# Designing a minibinder for a ribosomal subunit interface protein

The target is the ribosomal subunit interface protein from Bacteroidota.

Target sequence: MNVQIHSVRFDADKKLIDFVHQKLDKLTHVGDGIVNVEVYLRLDKDQERKNKISEIKLDLRRGPLFARKQSKTFEEATDLAINALKRQITKYNQKKRGA

Starting binder sequence: PLSPEGRREVKATAEFLIAEFPNKKSEVEFAERLIEAAEDGDDEDISDALGGAISFYEHQNGGRHPPRVRRALRALKRLKSLV

The two are predicted to dock like this:
Amino acid sequence: MNVQIHSVRFDADKKLIDFVHQKLDKLTHVGDGIVNVEVYLRLDKDQERKNKISEIKLDLRRGPLFARKQSKTFEEATDLAINALKRQITKYNQKKRGA
Amino acid sequence: PLSPEGRREVKATAEFLIAEFPNKKSEVEFAERLIEAAEDGDDEDISDALGGAISFYEHQNGGRHPPRVRRALRALKRLKSLV
């Protein structure tokens, strides 16, 4: 599983990057056949709100899956996005098996 | 929370996208995910399916979007703002 983490227009520290890698490892427990993972960490320009965005693209054999979440920290946004992807993978596996 | 009318709008938009991009495997698949979310999912499922479709279309053509893609993105983003 290849992982690419992009911080868009800011410099993510190593602690954040390591956190994202550790959380992405949890996807390997739920889904087989993940080829690539791309993470885009972005800041929303709204200065009055917590505006951390985590967008995650998973490349699967049958096509990509996406999740995009926004929270007051990148860590929370990433966790929410990963949970959304786990739900999508679970539904994808259930349709394949139950068809 | 998305109303039943909003869910019908998501389905109608997805059906329009299938008609607009027939025989386009990825476009059809993202539209089918929207229909499934609108029929069987909660608001979070619909929001995620809309976000996925938006991300897919935004990455088309190297970010240079022909009119049909721009129209699709506008419709999807409007629906996403309702969720």
């Amino acid at each position: 599983m290849n992982v690419q983490i992009h911080s868009v227009r800011f410099d993510a520290d190593k602690k954040l990057i390591d956190f994202v890698h550790q959380k992405l490892d949890k996807l390997t427990h739920v889904g087989d056949g993940i080829v690539n993972v791309e993470v885009y960490l972005r800041l929303d320009k709204d200065q009055e709100r917590k505006n951390k965005i985590s967008e995650i693209k998973l490349d699967l054999r049958r096509g990509p899956l996406f999740a995009r979440k926004q929270s007051k920290t990148f860590e929370e946004a990433t966790d929410l996005a990963i949970n959304a992807l786990k739900r999508q993978i679970t539904k994808y596996n259930q349709k394949k098996r139950g068809a | 929370p998305l109303s039943p009318e909003g869910r019908r709008e998501v389905k109608a938009t997805a059906e329009f996208l299938i008609a607009e991009f027939p025989n386009k495997k990825s476009e059809v698949e993202f539209a089918e995910r929207l229909i499934e979310a609108a029929e069987d999912g909660d608001d979070e499922d619909i929001s995620d399916a809309l976000g996925g479709a938006i991300s897919f279309y935004e990455h088309q053509n190297g970010g240079r979007h022909p009119p049909r893609v721009r129209r699709a993105l506008r419709a999807l983003k409007r629906l996403k703002s309702l969720v």

Nothing here has been measured in the lab: all structures and all effects on binding are a model's predictions.

## The start of helix 3 and the nearby edge of helix 2

Q: What does D42L/D45Y do to the starting binder, the first parent sequence?

A: Predicted binding is reduced, and the variant is set aside. Binder D42, in a loop, only grazes target R87, while D45 on helix 3 forms salt bridges with target R87 and K91. The variant cannot be placed reliably on the target. Losing negative charge beside a basic patch is a likely cause, though the two mutations cannot be judged separately.

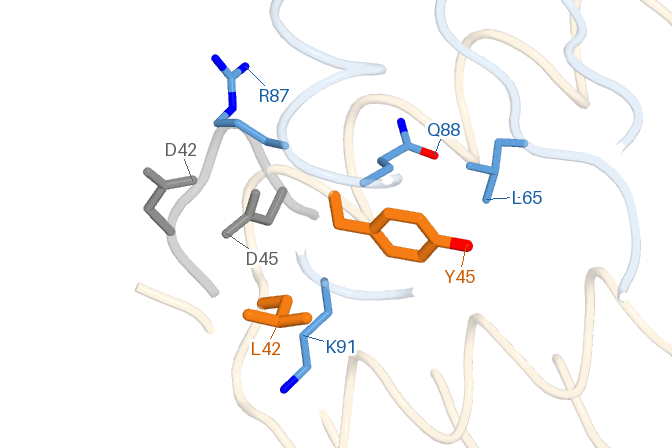
D42L/D45Y near target L65, R87, Q88 and K91, with old side chains in gray, new ones in orange and target residues in blue. Throughout, dashed lines are the polar contacts of just the one model drawn; the discussion ignores those that don't recur across predictions.

Q: How does E36Y, on helix 2, fare?

A: Predicted binding is essentially unchanged, so the parent sequence stays. Binder E36 hardly reaches target K95, whereas tyrosine rests against target Y92 and K95, and binder R33 also meets Y92. The added contacts bring no clear benefit.

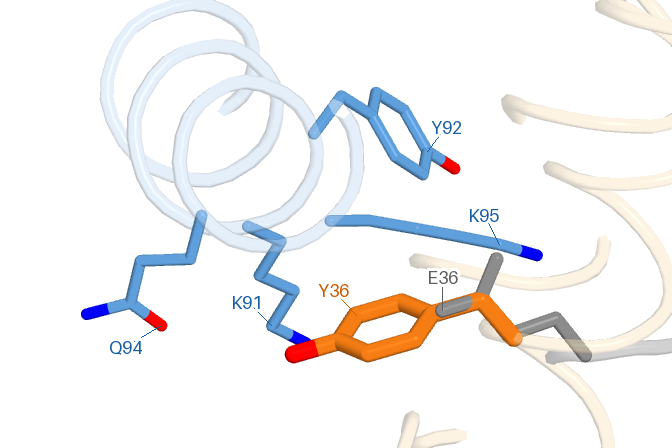
E36Y beside target K91, Y92, Q94 and K95.

## Polar contacts along the target's strands

Q: What follows from S55V, on helix 3?

A: This mutation is expected to hurt. Binder S55 hydrogen-bonds to target E55 and lies against target F66; with valine, the binding arrangement becomes uncertain. Valine has no hydroxyl and is bulkier, which suggests that the site suits a small polar side chain.

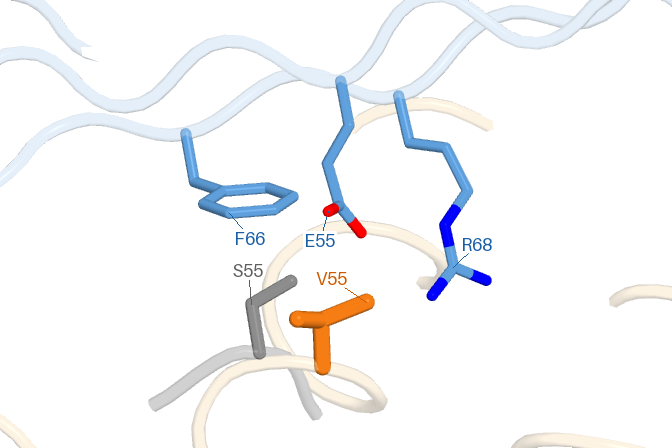
S55V with target E55, F66 and R68.

Q: And D48G, on the same helix?

A: Predicted binding drops. Binder D48 forms a salt bridge with target K69, and the glycine variant has no dependable modelled fit. The missing charge probably matters, and glycine may also loosen the helix.

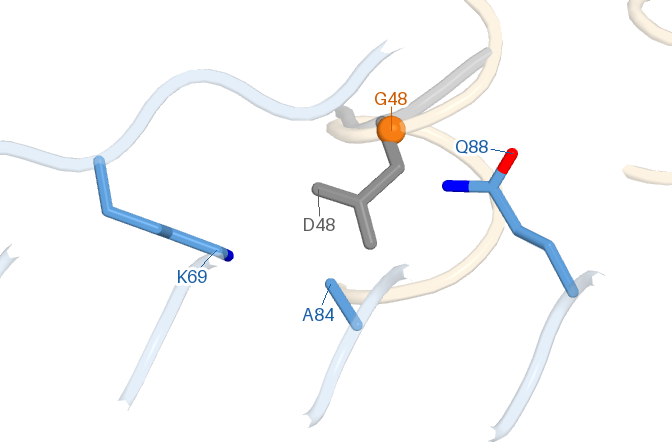
D48G, overlaid on the parent pose, near target K69, A84 and Q88.

Q: What is the effect of R33M, on helix 2?

A: It is expected to hurt, so arginine stays. Binder R33 donates a hydrogen bond to the backbone of target P64. Methionine's side chain cannot do this, which may be why the model finds no convincing complex.

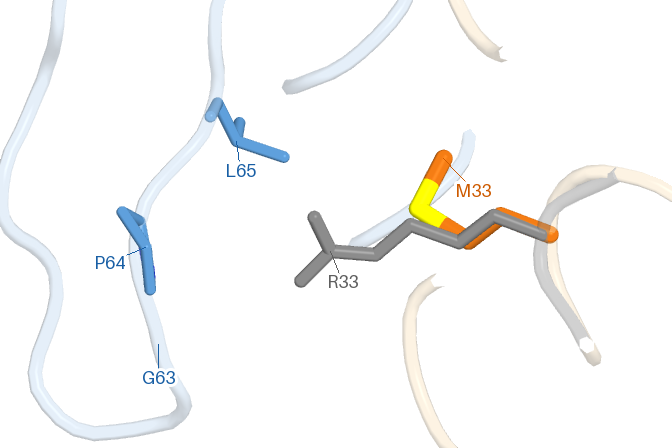
R33M, overlaid on the parent pose, beside target G63, P64 and L65.

## Around target P64, F66 and R68

Q: What happens with S26L/G52A, on helices 2 and 3?

A: Predicted binding is greatly improved, and this variant becomes the parent sequence. Binder S26 has no lasting target contact, but leucine sits against target P64. Binder G52 only skims target F66, while alanine's methyl group packs against the ring. Both mutations plausibly bury nonpolar surface and favor helix formation, but their shares of the gain are unknown.

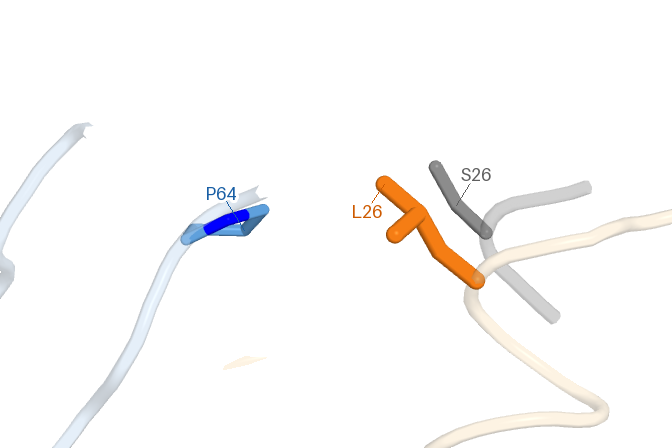
S26L next to target P64.

Q: What does the charge reversal K80D, on helix 4, do?

A: It is expected to help a great deal, and the parent sequence now carries S26L/G52A/K80D. Binder K80 has no steady partner on the target, whereas aspartate forms a salt bridge with target R68.

The binder also shifts: its S47 hydrogen-bonds to target K69, D48 meets target A84, and I54 lies against target R68. Meanwhile binder L26 leaves target P64, and binder E58 gives up its salt bridge with R68. The gain may reflect both the new charge pair and the new seating.

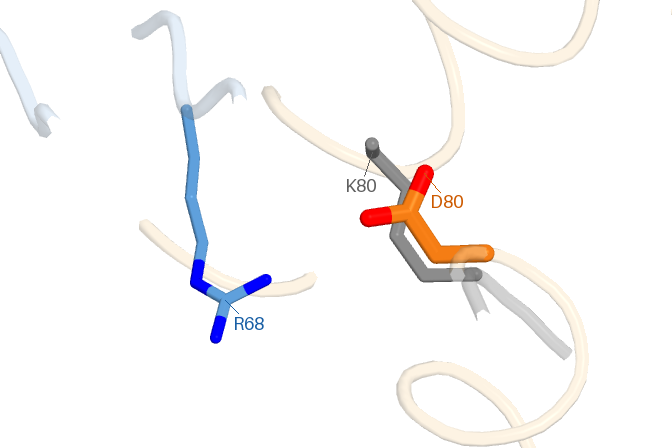
K80D and target R68, with the old binder overlaid on the new pose.

Q: How does I54A, on helix 3, compare with this parent sequence?

A: Predicted binding is reduced. Binder I54 packs against target R68, which alanine scarcely reaches. Arginine has a nonpolar stretch below its charged tip, and the larger side chain probably covers it better. Binder E58 no longer sits near the like-charged target E55, but any relief appears insufficient.

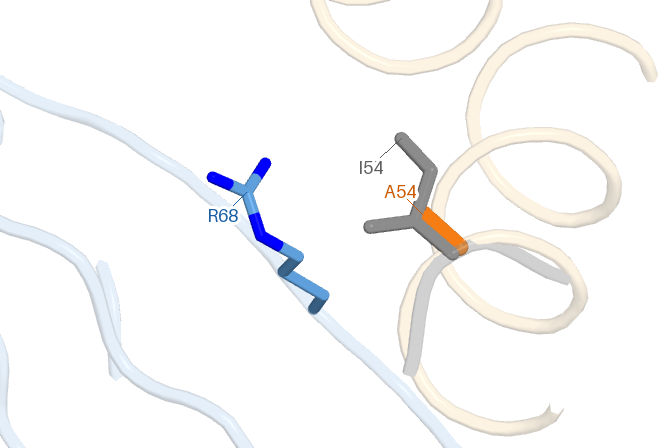
I54A beside target R68.

## The binding face of helices 2 and 3

Q: What comes of R33N/D48W?

A: Predicted binding falls sharply. In the parent sequence, binder R33 now just brushes target Q88, while D48 forms salt bridges with target K69 and R87 and rests on A84. The variant docks differently, with N33 on target P64 and W48 against target L60, R62, G63, L65 and Y92, hydrogen-bonding to the G63 backbone. These new contacts apparently do not make up for the original arrangement.

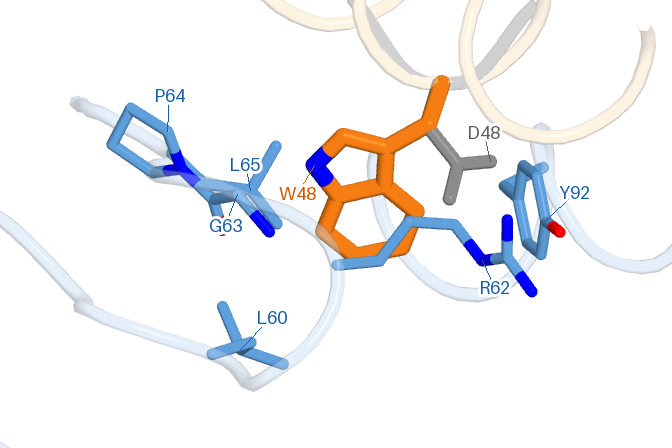
D48W with target L60, R62, G63, P64, L65 and Y92, the old binder overlaid on the new pose.

Q: What about H59V, farther along helix 3?

A: The mutation is expected to hurt. Binder H59 lies against target Y40 and F66 and hydrogen-bonds to target E55. Valine keeps only the F66 contact, suggesting that histidine's mix of a flat ring and polar nitrogens suits this spot.

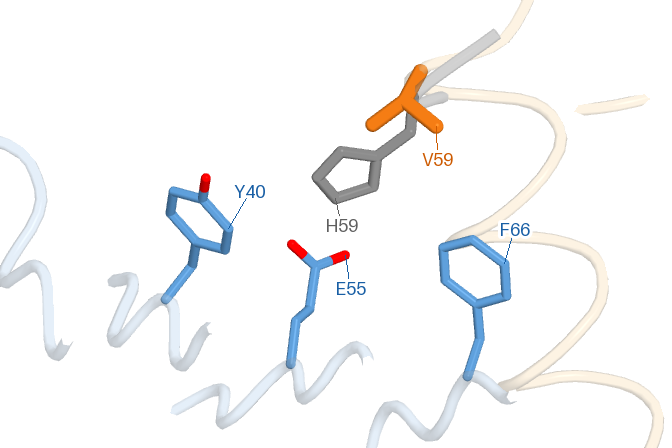
H59V with target Y40, E55 and F66.

Q: How does A52V/I54Q turn out?

A: Predicted binding is much reduced. Binder V52 still meets target F66, and Q54 keeps the packing on target R68 while adding a hydrogen bond to it. Binder K77 gains a salt bridge with target D44, but binder D48 loses target A84 and H59 loses F66. The contacts do not readily explain so large a drop, although valine may be too bulky here.

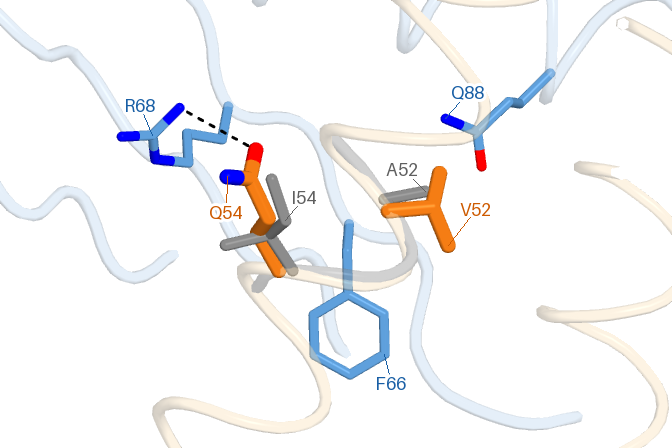
A52V/I54Q near target F66, R68 and Q88.

Q: What does F30M/G51D do?

A: This pair is expected to hurt badly. Binder F30, on helix 2, packs against target F66, and G51, on helix 3, lightly touches target A67 and R68. No trustworthy placement emerges for the variant. The cause could be lost aromatic packing, an aspartate crowding the target strand, or both.

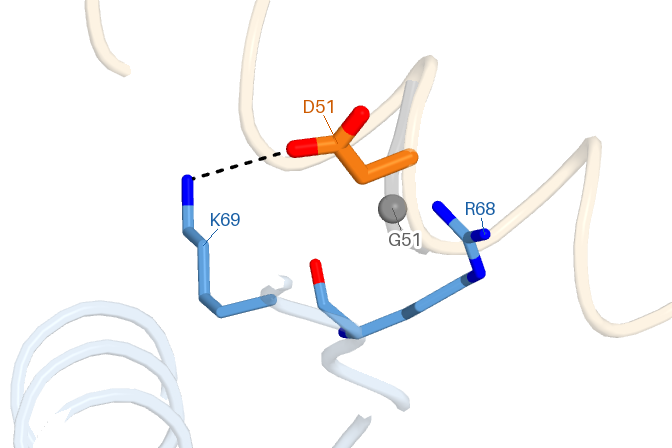
G51D beside target R68 and K69.

Q: Where does D48Y/S55H lead?

A: It leads to a large fall in predicted binding. Binder Y48 trades the salt bridges with target K69 and R87 for packing on target F66 and Q88 and a hydrogen bond to the F66 backbone. Binder H55 keeps F66 but lacks serine's hydrogen bond to target E55. The binder shifts, bringing its F30 and R33 to target P64 and taking H59 away from target Y40 and E55. The extra packing seems a poor exchange for the polar contacts.

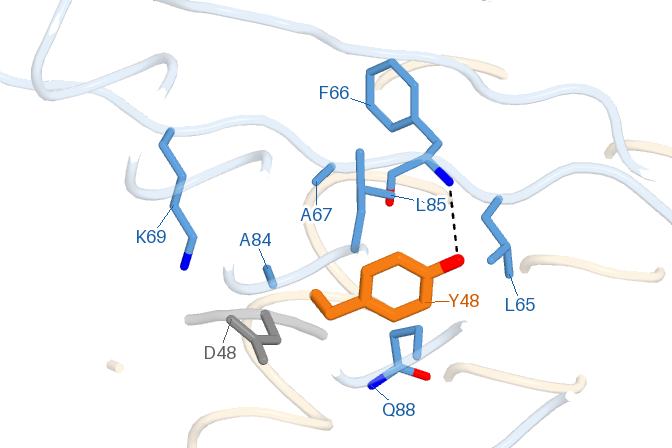
D48Y among target residues including F66, K69, A84 and Q88.

Q: What is the result of D48G/H59W?

A: Predicted binding is strongly reduced, and the model cannot settle on a complex. Glycine removes the binder's carboxylate from between target K69 and R87, while tryptophan may be too large for histidine's place beside target Y40, E55 and F66. D48G alone is unfavorable in the starting binder, so the part played by H59W is unclear.

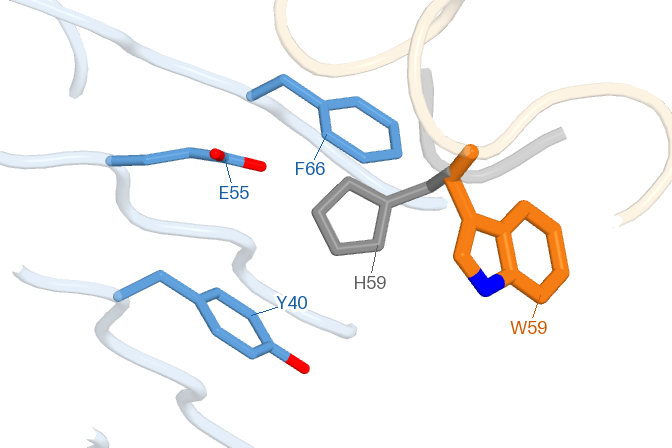
H59W, overlaid on the parent pose, with target Y40, E55 and F66.

Q: How does D48W/A52Y fare?

A: It is expected to hurt considerably. Large aromatic groups replace both binder D48, which pairs with target K69 and R87, and the small A52, which sits on target F66. The binder's position becomes uncertain, plausibly because charge is lost and the rings hold helix 3 away from the target.

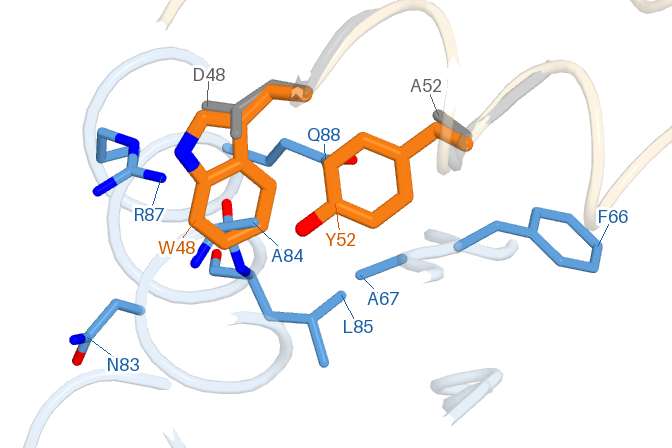
D48W/A52Y, overlaid on the parent pose, near target residues including F66, A84, R87 and Q88.

Q: What does S47V, on helix 3, change?

A: Predicted binding drops steeply. Binder S47 hydrogen-bonds to target K69, whereas valine makes only glancing contact. Binder L26 and F30 gain packing on target P64, but D48 parts from target A84 and I54 from target R68. As a single mutation, this suggests that the small hydroxyl side chain helps seat the helix.

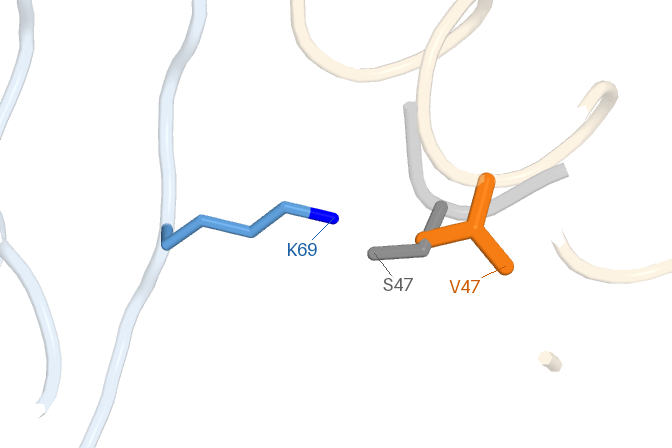
S47V next to target K69.

Q: What happens with A52G/H59R?

A: The pair is expected to hurt substantially. Glycine gives up most of binder A52's contact with target F66. Binder R59 keeps the packing on target Y40 and F66 and forms a salt bridge with target E55, but it approaches the positive target R42, and binder S55 loses its hold on E55. Lost packing, repulsion and the missing hydrogen bond may all contribute.

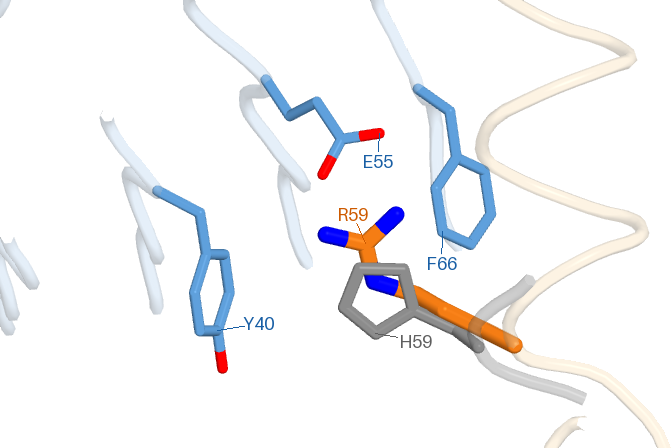
H59R with target Y40, E55 and F66.

Q: And D45E/D48S?

A: Predicted binding is far lower, with no well-defined bound arrangement. In the parent sequence, binder D45 only skirts target K91, and glutamate preserves its charge. Serine cannot reproduce binder D48's salt bridges with target K69 and R87, making D48S the likelier cause, although neither mutation is tested alone.

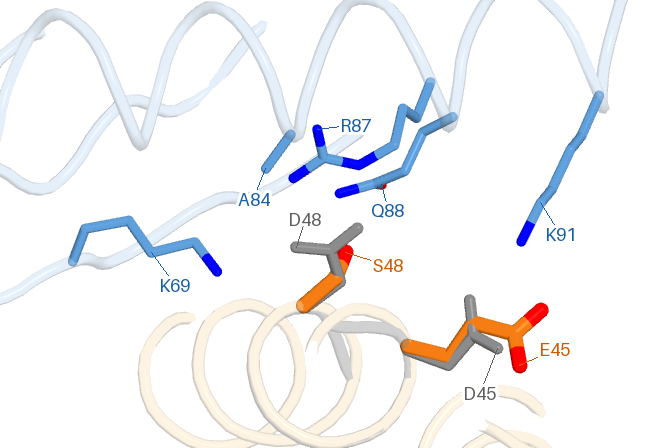
D45E/D48S, overlaid on the parent pose, near target K69, A84, R87, Q88 and K91.

Q: What is the effect of G51E/S55W?

A: Predicted binding is greatly reduced. Binder E51, like the glycine, has only marginal contact with the target. Binder W55 lies against target K57, P64 and F66 but lacks the hydrogen bond to target E55. The binder shifts: L26 and F30 meet target P64, F30 leaves F66, S47 loses target K69, and D48 loses target A84. The added bulk may displace helix 3.

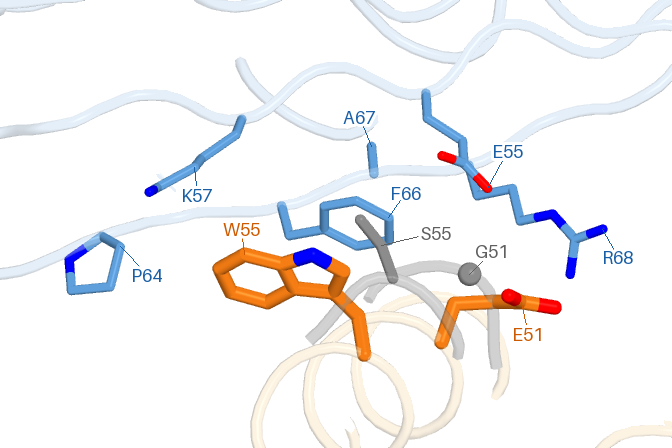
G51E/S55W with target E55, K57, P64, F66, A67 and R68.

## The interface as a whole

The best design in the series is S26L/G52A/K80D, with predicted binding far better than the starting binder's and a confidently modelled interface.

Final sequence: PLSPEGRREVKATAEFLIAEFPNKKLEVEFAERLIEAAEDGDDEDISDALGAAISFYEHQNGGRHPPRVRRALRALKRLDSLV

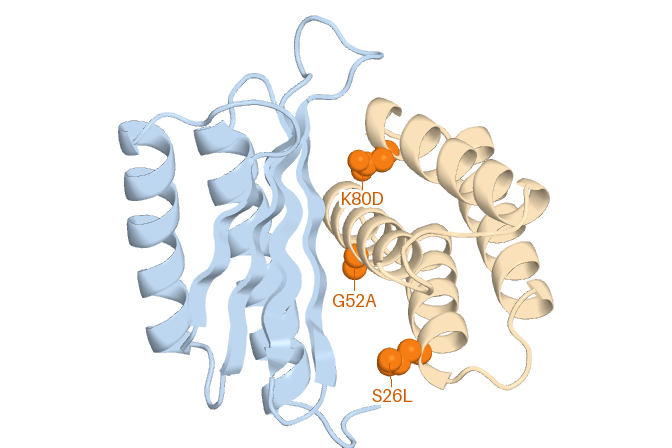
The final complex, with the target in pale blue, the binder in pale orange and side chains that differ from the start as orange spheres.

The predictions favor a binder that packs closely around target F66, using F30, A52, S55, F56 and H59. Alanine appears to be the suitable size at binder position 52, although every comparison there involves a second mutation. L26 arrives together with A52 but loses its target P64 contact, so its own value is uncertain.

Around this core, the predictions favor acids facing the target's basic residues: binder D48 for K69 and R87, E44 for R87, and D80 for R68, which also takes nonpolar packing from binder I54. They favor serines at binder positions 47 and 55, hydrogen-bonding to target K69 and E55 respectively, and a histidine at 59 that reaches both target Y40 and E55.

The predictions argue against removing the charge at binder position 48, replacing those serines with valine, shortening I54, or crowding the face of helix 3 at positions 48, 51, 52 and 55. Added contacts alone are a poor guide, since several variants gain them while predicted binding falls.